# An antibody Fv against UPF0102 protein Spith_1087

Target, UPF0102 protein Spith_1087 from Spirochaetaceae: MNRRAQGARGEEQAVSYLLAEGYRILERNFTGSAGEVDIIAVRGRTLVFVEVKSWKGFGMSDLEYALSPRKKERIVRTAREFLLRGGFDEERFDIRFDVVFIGRSGEVRHIPAAFDGTEDGTDCSGD

Starting Fv, numbered sequentially along each chain: VH: QVQLKESGPDLVQPSQTLSLTCTVSGFSLTKYDVHWVRQPPGKGLEWVGTLHKDGIPFYNSALKSRLSISRDTSKNQVFLKLSSLETEDTAMYYCTRSTQRFPKAHGMDYWGQGTSVTVSS VL: DIQMTQTTSSLSASLGDRVTFSCRASQDVLDFLNWYQQKPDGTVKLLIFYAKNLESGVPSRFSGSGSGTDYSLTIANLEQEDFATYFCQQNLDHSYTFGSGTKLEIK

Here is the predicted structure of the unmutated complex.
């Protein structure tokens, strides 16, 4: 199985997980000027921008390597573009950035609020 | 050209299982969600359940214990099974589709004609 | 489940009139609100999606408005084919709740 087929399979597993958790899918593979977001979903008032990654084991360092500061910034900029194009009122939604790890056998590890949307990655609130 | 067509029995008895088929053409079941919606005589539309394009079903909570929705993608068919029928299950049954793409996401853009089902002894 | 209320069960109007249909949600549906038309023969079609977007092939005399919990469908310049029943529906969550419908009758 080639890398595109493996990536597409992992993304479908992430979509299946999110649907089972009560999310509705708004967009897949949304491409903006700054980058791409793998899945955009909503549940209640929460609008979620999801990065899908392969998971090769347990470890906090895997999470940190999966989300470089540059990658986070590209995701946040792309998400802001989606919100503007769609006419979303950011005051009405709770915006969240998640990571979903997919194992080779279809295991799912969902990290809600994996990062916040601040430009420099700093969270002054202490969360 | 997108079409959905419902088929199945028009008269069934209480306690039996209703089996309906939605046959689609002009689109792939792997690219669109398919929904079942019913309308009892003189009443409004009621969502019954959804089969997402990824093969995951969602059911109306009031019907969930009696309801099964499945598909055969090679035959372009979606199936509804509703067990332990009651007279209150008498309705027009529609199948309809939706896309997952925003901004139309999950709007039911094409509907079948509906098929009438009467549950009586 | 999110409840959708259409308090008016029927409206009467004449050809050429402007009519407005109301729909209220039990909570903010964040513009995830659709409008459907059901003809007397039972045929159903999508008119408006995401509160204000006109479906392809639907005449421009139809428009959607509102936000939060209060939404409206307006038909300007009523034509013979517009006499039908109109349903709102939320699609914010997987319950896909419809309103009870408002029937538009010729006066």
């Amino acid at each position: 199985m080639n890398r595109r087929a493996q990536g597409a399979r992992g993304e479908e597993q992430a979509v299946s997980y999110l649907l089972a958790e009560g999310y509705r899918i708004l967009e897949r593979n949304f491409t903006g000027s700054a980058g791409e977001v793998d899945i955009i979903a909503v549940r209640g008032r929460t609008l979620v921008f999801v990065e899908v990654k392969s998971w090769k084991g347990f470890g906090m360092s895997d999470l940190e390597y999966a989300l470089s500061p540059r990658k986070k910034e590209r995701i946040v900029r792309t998400a802001r573009e989606f919100l503007l194009r769609g006419g979303f009122d950011e005051e009405r939604f709770d915006i969240r950035f998640d990571v979903v790890f997919i194992g080779r056998s279809g295991e799912v590890r969902h990290i809600p609020a994996a990062f916040d949307g601040t430009e420099d990655g700093t969270d002054c609130s202490g969360d | 050209q997108v079409q959905l067509k419902e088929s199945g029995p028009d008269l069934v008895q209480p306690s039996q299982t209703l089996s309906l088929t939605c046959t689609v053409s002009g689109f792939s079941l792997t690219k669109y969600d398919v929904h079942w919606v019913r309308q009892p005589p003189g009443k409004g539309l009621e969502w019954v359940g959804t089969l997402h394009k990824d093969g995951i079903p969602f059911y109306n909570s009031a019907l969930k214990s009696r309801l099964s929705i499945s598909r055969d993608t090679s035959k372009n068919q979606v199936f509804l099974k509703l067990s332990s029928l009651e007279t209150e299950d008498t309705a027009m049954y529609y199948c309809t589709r939706s896309t997952q793409r925003f901004p139309k996401a999950h709007g039911m853009d094409y509907w079948g004609q509906g098929t009438s089902v009467t549950v009586s002894s | 489940d999110i409840q959708m209320t259409q308090t008016t069960s029927s409206l009467s109007a004449s050809l050429g009139d402007r009519v407005t249909f109301s729909c209220r949600a039990s909570q903010d549906v964040l513009d995830f609100l659709n409008w459907y038309q059901q003809k007397p023969d039972g045929t159903v079609k999508l008119l408006i999606f995401y509160a204000k977007n006109l479906e392809s092939g639907v005449p421009s005399r139809f428009s959607g408005s509102g936000s939060g919990t209060d939404y409206s469908l307006t038909i300007a310049n009523l034509e013979q084919e517009d006499f039908a029943t109109y349903f709102c529906q939320q699609n914010l969550d997987h319950s896909y709740t419809f309103g009870s419908g408002t029937k538009l009758e010729i006066k």

All structures and binding effects here are computed, and none has been tested by experiment.

## The CDR3 loops and VL CDR1

Step 1. What happens with K to E at position 104 of VH and H to N at position 94 of VL? Both lie in CDR3 loops, and their contacts are unknown because the starting design cannot be placed reliably on the target.

Result: Computed binding goes up sharply, and this design becomes the reference. VL N94 hydrogen-bonds to the backbone of target Y23, while VH E104 only grazes target R85. Replacing a positive charge with a negative one may suit this arginine-rich surface, but either mutation could be responsible.

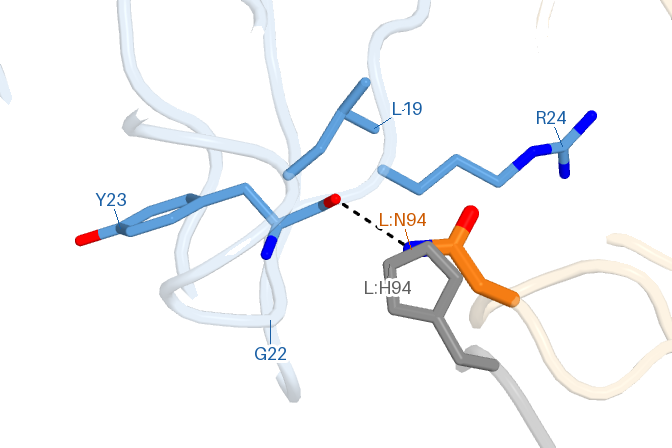
VL H to N at position 94 near target Y23 and R24, with the old side chain gray, the new one orange and the target blue. Only one of the repeated predictions is pictured each time, with dashes for its possible hydrogen bonds; the discussion ignores those that don't recur across predictions.

Step 2. What follows from F to K at position 32 and L to E at position 92, both in VL? F32, in CDR1, rests against target L26, F88 and F93, and L92, in CDR3, against target V42.

Result: The pair ranks far lower, with no dependable binding position. Both mutations put a charge where a nonpolar side chain meets nonpolar partners, which is probably costly.

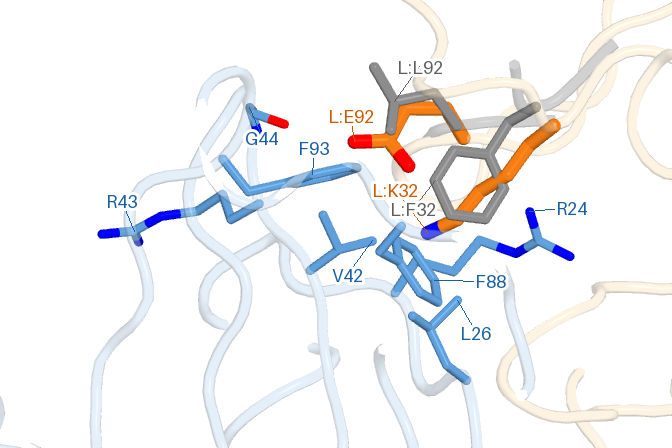
VL F to K at position 32 and L to E at position 92, overlaid on the reference pose near target L26, V42, F88 and F93.

Step 3. How about F to W at position 102 of VH with F to A at position 32 of VL? VH F102 packs against target L26, F82 and F88, and its backbone hydrogen-bonds to target E27. VL F32 shares the L26 and F88 contacts.

Result: This is expected to hurt badly, and the modeled placement becomes uncertain. Alanine would remove a ring from the shared hydrophobic patch, and tryptophan might crowd it.

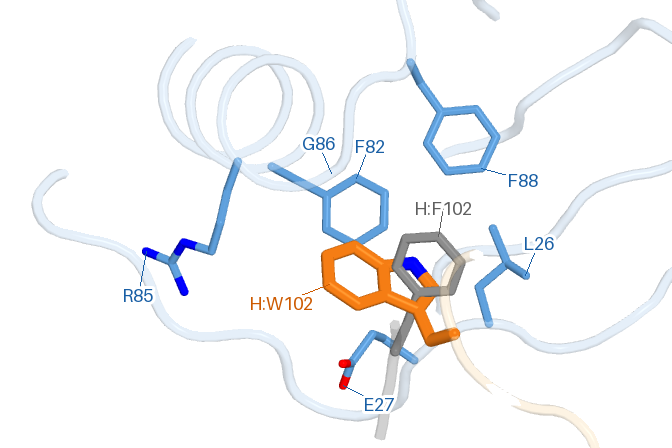
VH F to W at position 102, with target L26, E27, F82 and F88.

Step 4. What do P to L at position 103 of VH and D to T at position 93 of VL bring? These CDR3 residues just brush target R85 and R24, respectively.

Result: The design ranks higher, and both mutations enter the reference. VH L103 packs against target F30, F82 and R85 and makes a backbone hydrogen bond to target E27. Leucine offers nonpolar reach and a backbone NH that proline lacks, a plausible source of the gain, though VL T93, still grazing R24, may contribute.

Nearby, VH Q100 now meets target I25. VH F102 gains a backbone-to-backbone hydrogen bond with target L26, while VH H106 loses its bond to L26 and its packing against L26 and R24.

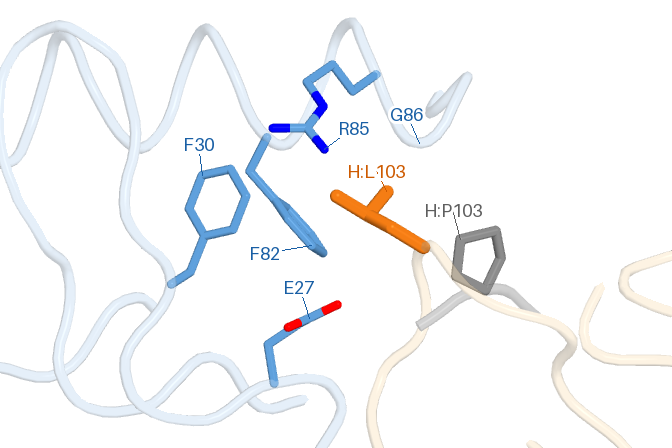
VH P to L at position 103, with target E27, F30, F82 and R85.

## VH CDR2 and the loops around target R24

Step 5. What comes of D to E at position 54 of VH, plus N to H at position 91 and L to W at position 92 of VL? VH D54, in CDR2, forms a salt bridge with target R28. VL N91 lies against target R24 and hydrogen-bonds to it through the backbone, and VL L92 touches target V42.

Result: Computed binding drops steeply, leaving no trustworthy pose. The charge at VH 54 is preserved, but all three side chains grow, so crowding is possible.

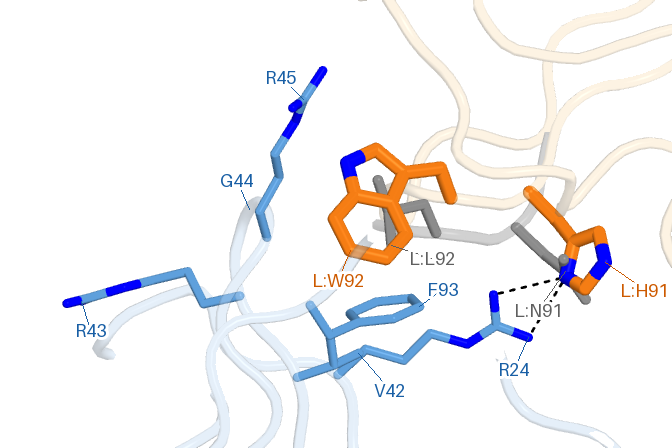
VL N to H at position 91 and L to W at position 92, with target R24, V42 and F93.

Step 6. What about D to Q at position 54 of VH and T to I at position 93 of VL? VH D54 pairs with target R28, and VL T93 lightly touches target R24.

Result: The variant ranks far below the reference. VH Q54 trades the salt bridge for hydrogen bonds to target E12 and S16 and packing against E12 and V15. VL I93 still skims R24. These contacts do not explain the drop, and extra hydrogen bonds evidently do not guarantee better predicted binding.

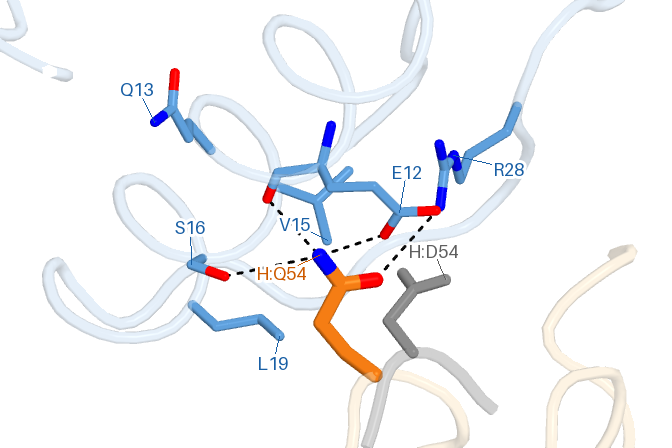
VH D to Q at position 54, with target E12, V15, S16 and R28.

Step 7. How does the design respond to L to M at position 103 of VH, with N to V at position 91 and L to Y at position 92 of VL? VH L103 contacts target E27, F30, F82 and R85, while the VL pair touches target R24 and V42.

Result: Together they are expected to hurt greatly, and no clear binding position emerges. Valine removes a polar group beside an arginine, tyrosine adds bulk and methionine is more flexible than leucine. Any of these could matter.

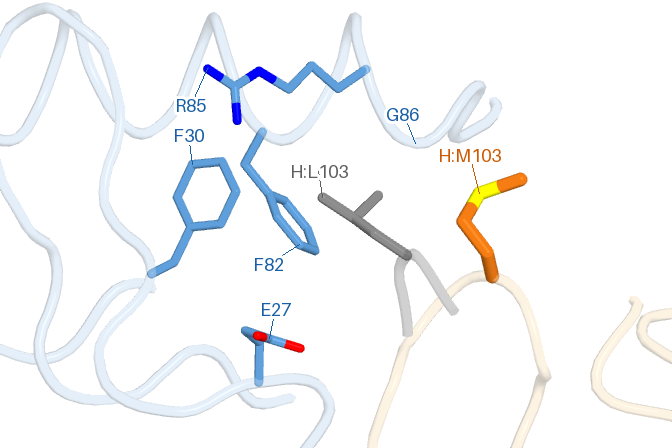
VH L to M at position 103, with target F30, F82 and R85.

Step 8. What is the effect of K to E at position 53 of VH, with F to S at position 32 and Y to E at position 96 of VL? VH K53, in CDR2, sits near the like charge of target R28. VL F32 covers target L26, F88 and F93, and VL Y96, in CDR3, grazes target R24.

Result: Computed binding falls a long way, and the pose is unreliable. Glutamate near arginine looks sensible, but losing the VL F32 ring may outweigh any benefit.

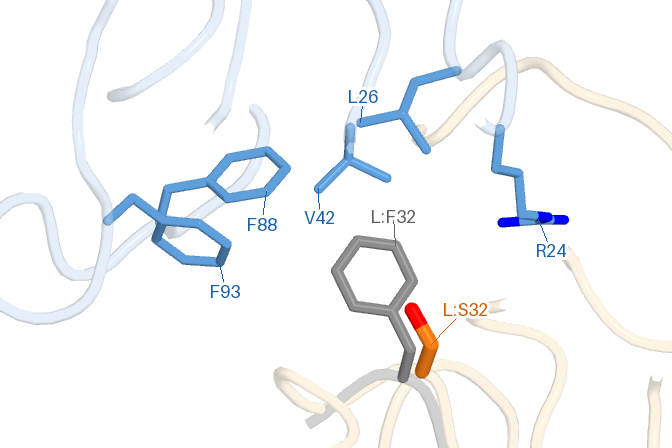
VL F to S at position 32, overlaid on the reference pose beside target L26, F88 and F93.

Step 9. Where do I to N at position 56 and H to L at position 106 of VH, plus F to W at position 32 of VL, lead? VH I56, in CDR2, rests on target S16 and L19. VH H106, in CDR3, hydrogen-bonds to target R24, and VL F32 fills its hydrophobic patch.

Result: The design ranks much lower and cannot be placed with confidence. Tryptophan may be too large for the patch, or asparagine too polar for L19. VL F32 is never replaced alone, so its importance remains an inference.

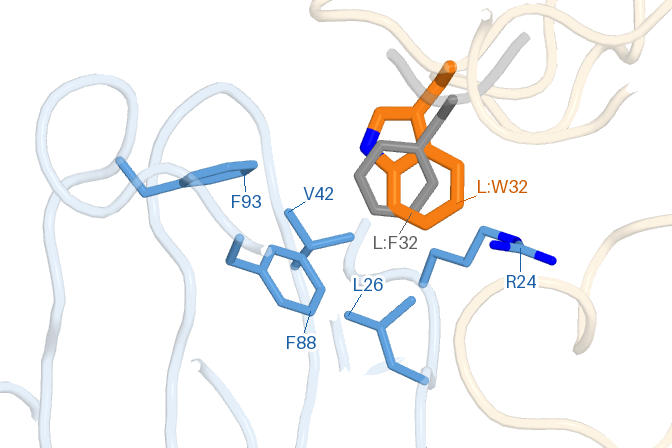
VL F to W at position 32, overlaid on the reference pose beside target L26, F88 and F93.

Step 10. What changes with T to I at position 93 and Y to N at position 96 of VL? Both residues make only glancing contact with target R24.

Result: Computed binding goes down markedly. Neither new residue keeps a steady hold on the target, and VH H106 loses its hydrogen bond to R24. Such small losses hardly explain the drop, so the original residues may support the loop's shape.

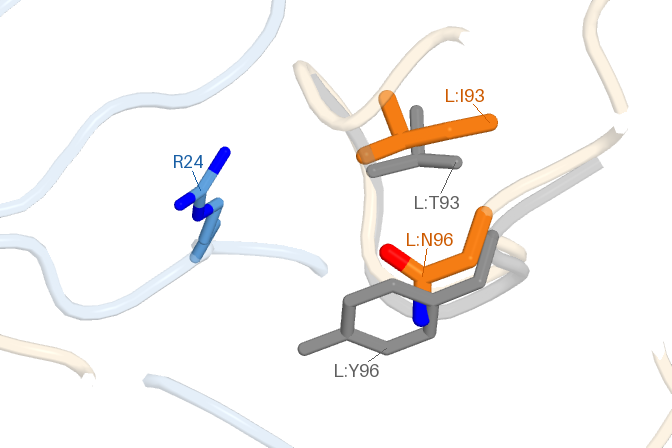
VL T to I at position 93 and Y to N at position 96, with target R24.

## The target's first helix and neighboring strand

Step 11. What happens with D to V at position 54 and Q to D at position 100 of VH? D54 has its salt bridge to target R28, and Q100, in CDR3, leans on target I25.

Result: The pair is expected to help and joins the reference. VH V54 packs against E12 and V15 on the target helix, while VH D100 grazes target L26 and E27. The salt bridge is thus dispensable in this combination. Compact valine may fit the helix better than the longer residues tried there, though it shares the credit with D100.

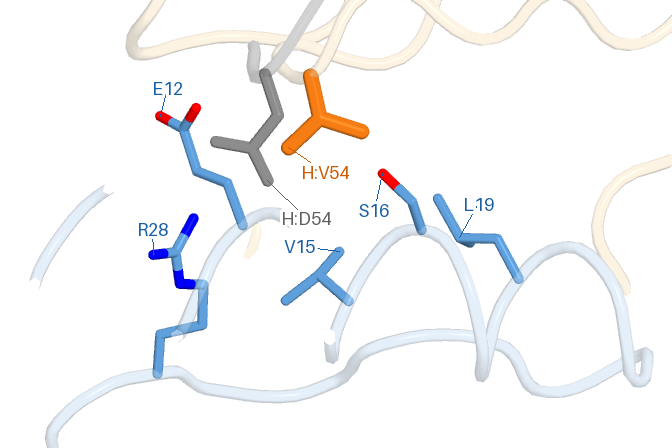
VH D to V at position 54, with target E12, V15 and R28.

Step 12. How do D to G at position 100 of VH and L to I at position 30 of VL compare? VH D100 brushes target L26 and E27. VL L30, in CDR1, lies against target R45, R92 and F93.

Result: They rank lower. VH G100 skims only L26, and VL I30 keeps R45 and F93 but loses R92. Target E27 gains packing from VH R101 and a backbone hydrogen bond from VH L103, without making up the difference. Isoleucine's different branching or glycine's flexibility may be the cost.

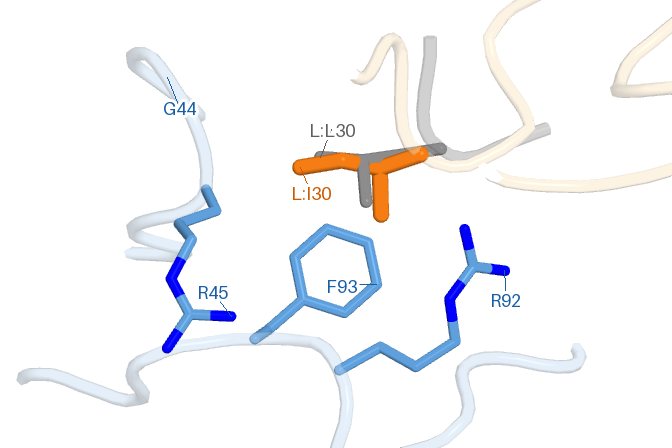
VL L to I at position 30, with target R45, R92 and F93.

Step 13. What follows from I to E at position 56 of VH and L to M at position 92 of VL? In the reference, these residues pack against target S16 and V42, respectively.

Result: Computed binding goes down. VH E56 lies against target L19, an unpromising partner for a charge. VL M92 only grazes target R24 and V42, although VL F32 now reaches V42. Leucine probably fits this spot more snugly.

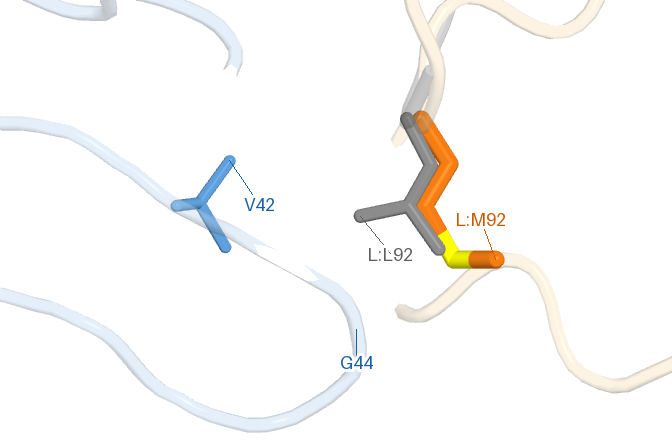
VL L to M at position 92, with target V42 and G44.

Step 14. What do H to M at position 52 and D to R at position 100 of VH do? H52, in CDR2, rests on target L19, and D100 lightly touches target L26 and E27.

Result: A large drop in computed binding follows, with no reliable pose. Arginine brings bulk and positive charge near target R24 and R28, a possible conflict, but the loss of histidine could also count.

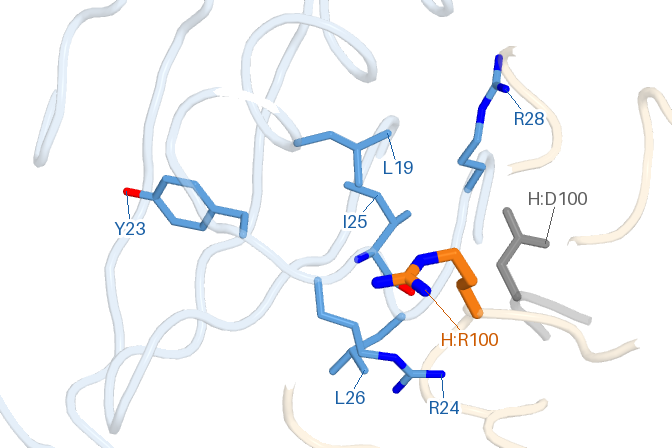
VH D to R at position 100, overlaid on the reference pose near target R24, I25, L26 and R28.

Step 15. What about D to Y at position 100 and H to Y at position 106 of VH, with N to V at position 94 of VL? VH D100 skims target L26 and E27, and VH H106 hydrogen-bonds to target R24. VL N94 packs against R24 and hydrogen-bonds to the target Y23 backbone.

Result: The combination ranks far lower, and its placement is doubtful. Two tyrosines may crowd the target strand, and valine's side chain cannot make a hydrogen bond.

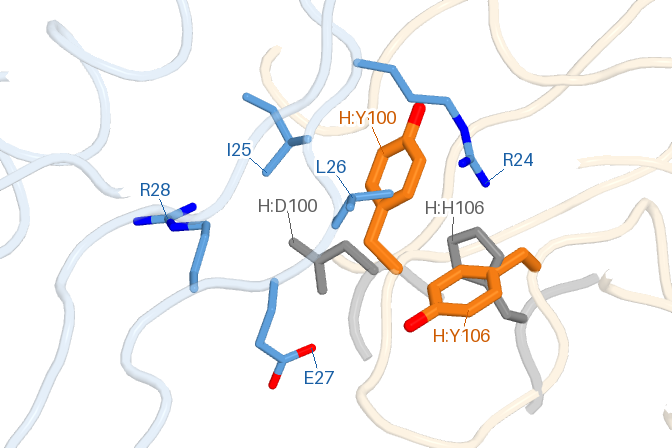
VH D to Y at position 100 and H to Y at position 106, with target R24 through R28.

Step 16. What comes of K to S at position 53 and H to N at position 106 of VH, with N to D at position 91 of VL? VH K53 grazes target R28, and VH H106 hydrogen-bonds to target R24. VL N91 packs against R24 and makes a backbone hydrogen bond to it.

Result: Computed binding goes up, and all three mutations are kept. VL D91 retains both contacts and adds a salt bridge to R24, while VH N106 has no lasting target contact. VH S53 still brushes R28, now without a competing charge. VH D100 gains packing against target I25 and R28, and VH F102 against target G86. Better charge matching is a likely reason, though no mutation is isolated.

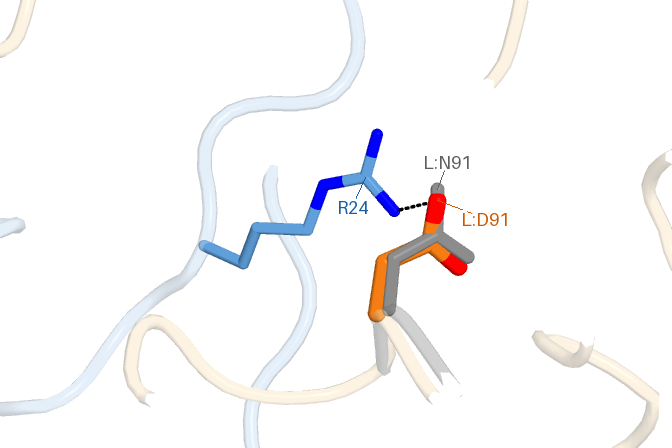
VL N to D at position 91, with target R24.

## What the target wants from a binder

The best design combines steps 1, 4, 11 and 16. It ranks far above the start and has a confidently modeled interface.

Final Fv: VH: QVQLKESGPDLVQPSQTLSLTCTVSGFSLTKYDVHWVRQPPGKGLEWVGTLHSVGIPFYNSALKSRLSISRDTSKNQVFLKLSSLETEDTAMYYCTRSTDRFLEANGMDYWGQGTSVTVSS VL: DIQMTQTTSSLSASLGDRVTFSCRASQDVLDFLNWYQQKPDGTVKLLIFYAKNLESGVPSRFSGSGSGTDYSLTIANLEQEDFATYFCQQDLTNSYTFGSGTKLEIK

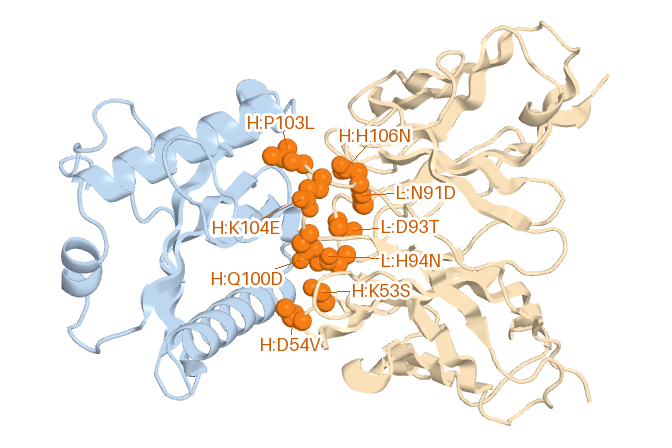
The final complex, with the target pale blue, the binder pale orange and the mutated side chains as orange spheres.

The predictions favor a hydrophobic center: phenylalanines at VH 102 and VL 32 around target L26 and F88, leucine at VH 103 against target F30 and F82, and leucines at VL 30 and 92 against target F93 and V42. The VH CDR3 backbone hydrogen-bonds to target L26 and E27. Along the target helix, VH V54 and I56 provide compact nonpolar surfaces, while VH H52 and F58 meet L19 and VL Y50 adds to the cover on target F88.

Around that center, they favor short acidic or polar side chains. VL D91 pairs with target R24, VL D28 with R45 and R92, and VL D31 with R92. VL N94 bonds to the target Y23 backbone, and VH D100 lies against target I25 and R28.

They disfavor combinations that charge, shrink or enlarge the hydrophobic center, add bulk at VH 100, or place isoleucine at VL 93. Because every step changes several residues, these preferences are inferred from combinations.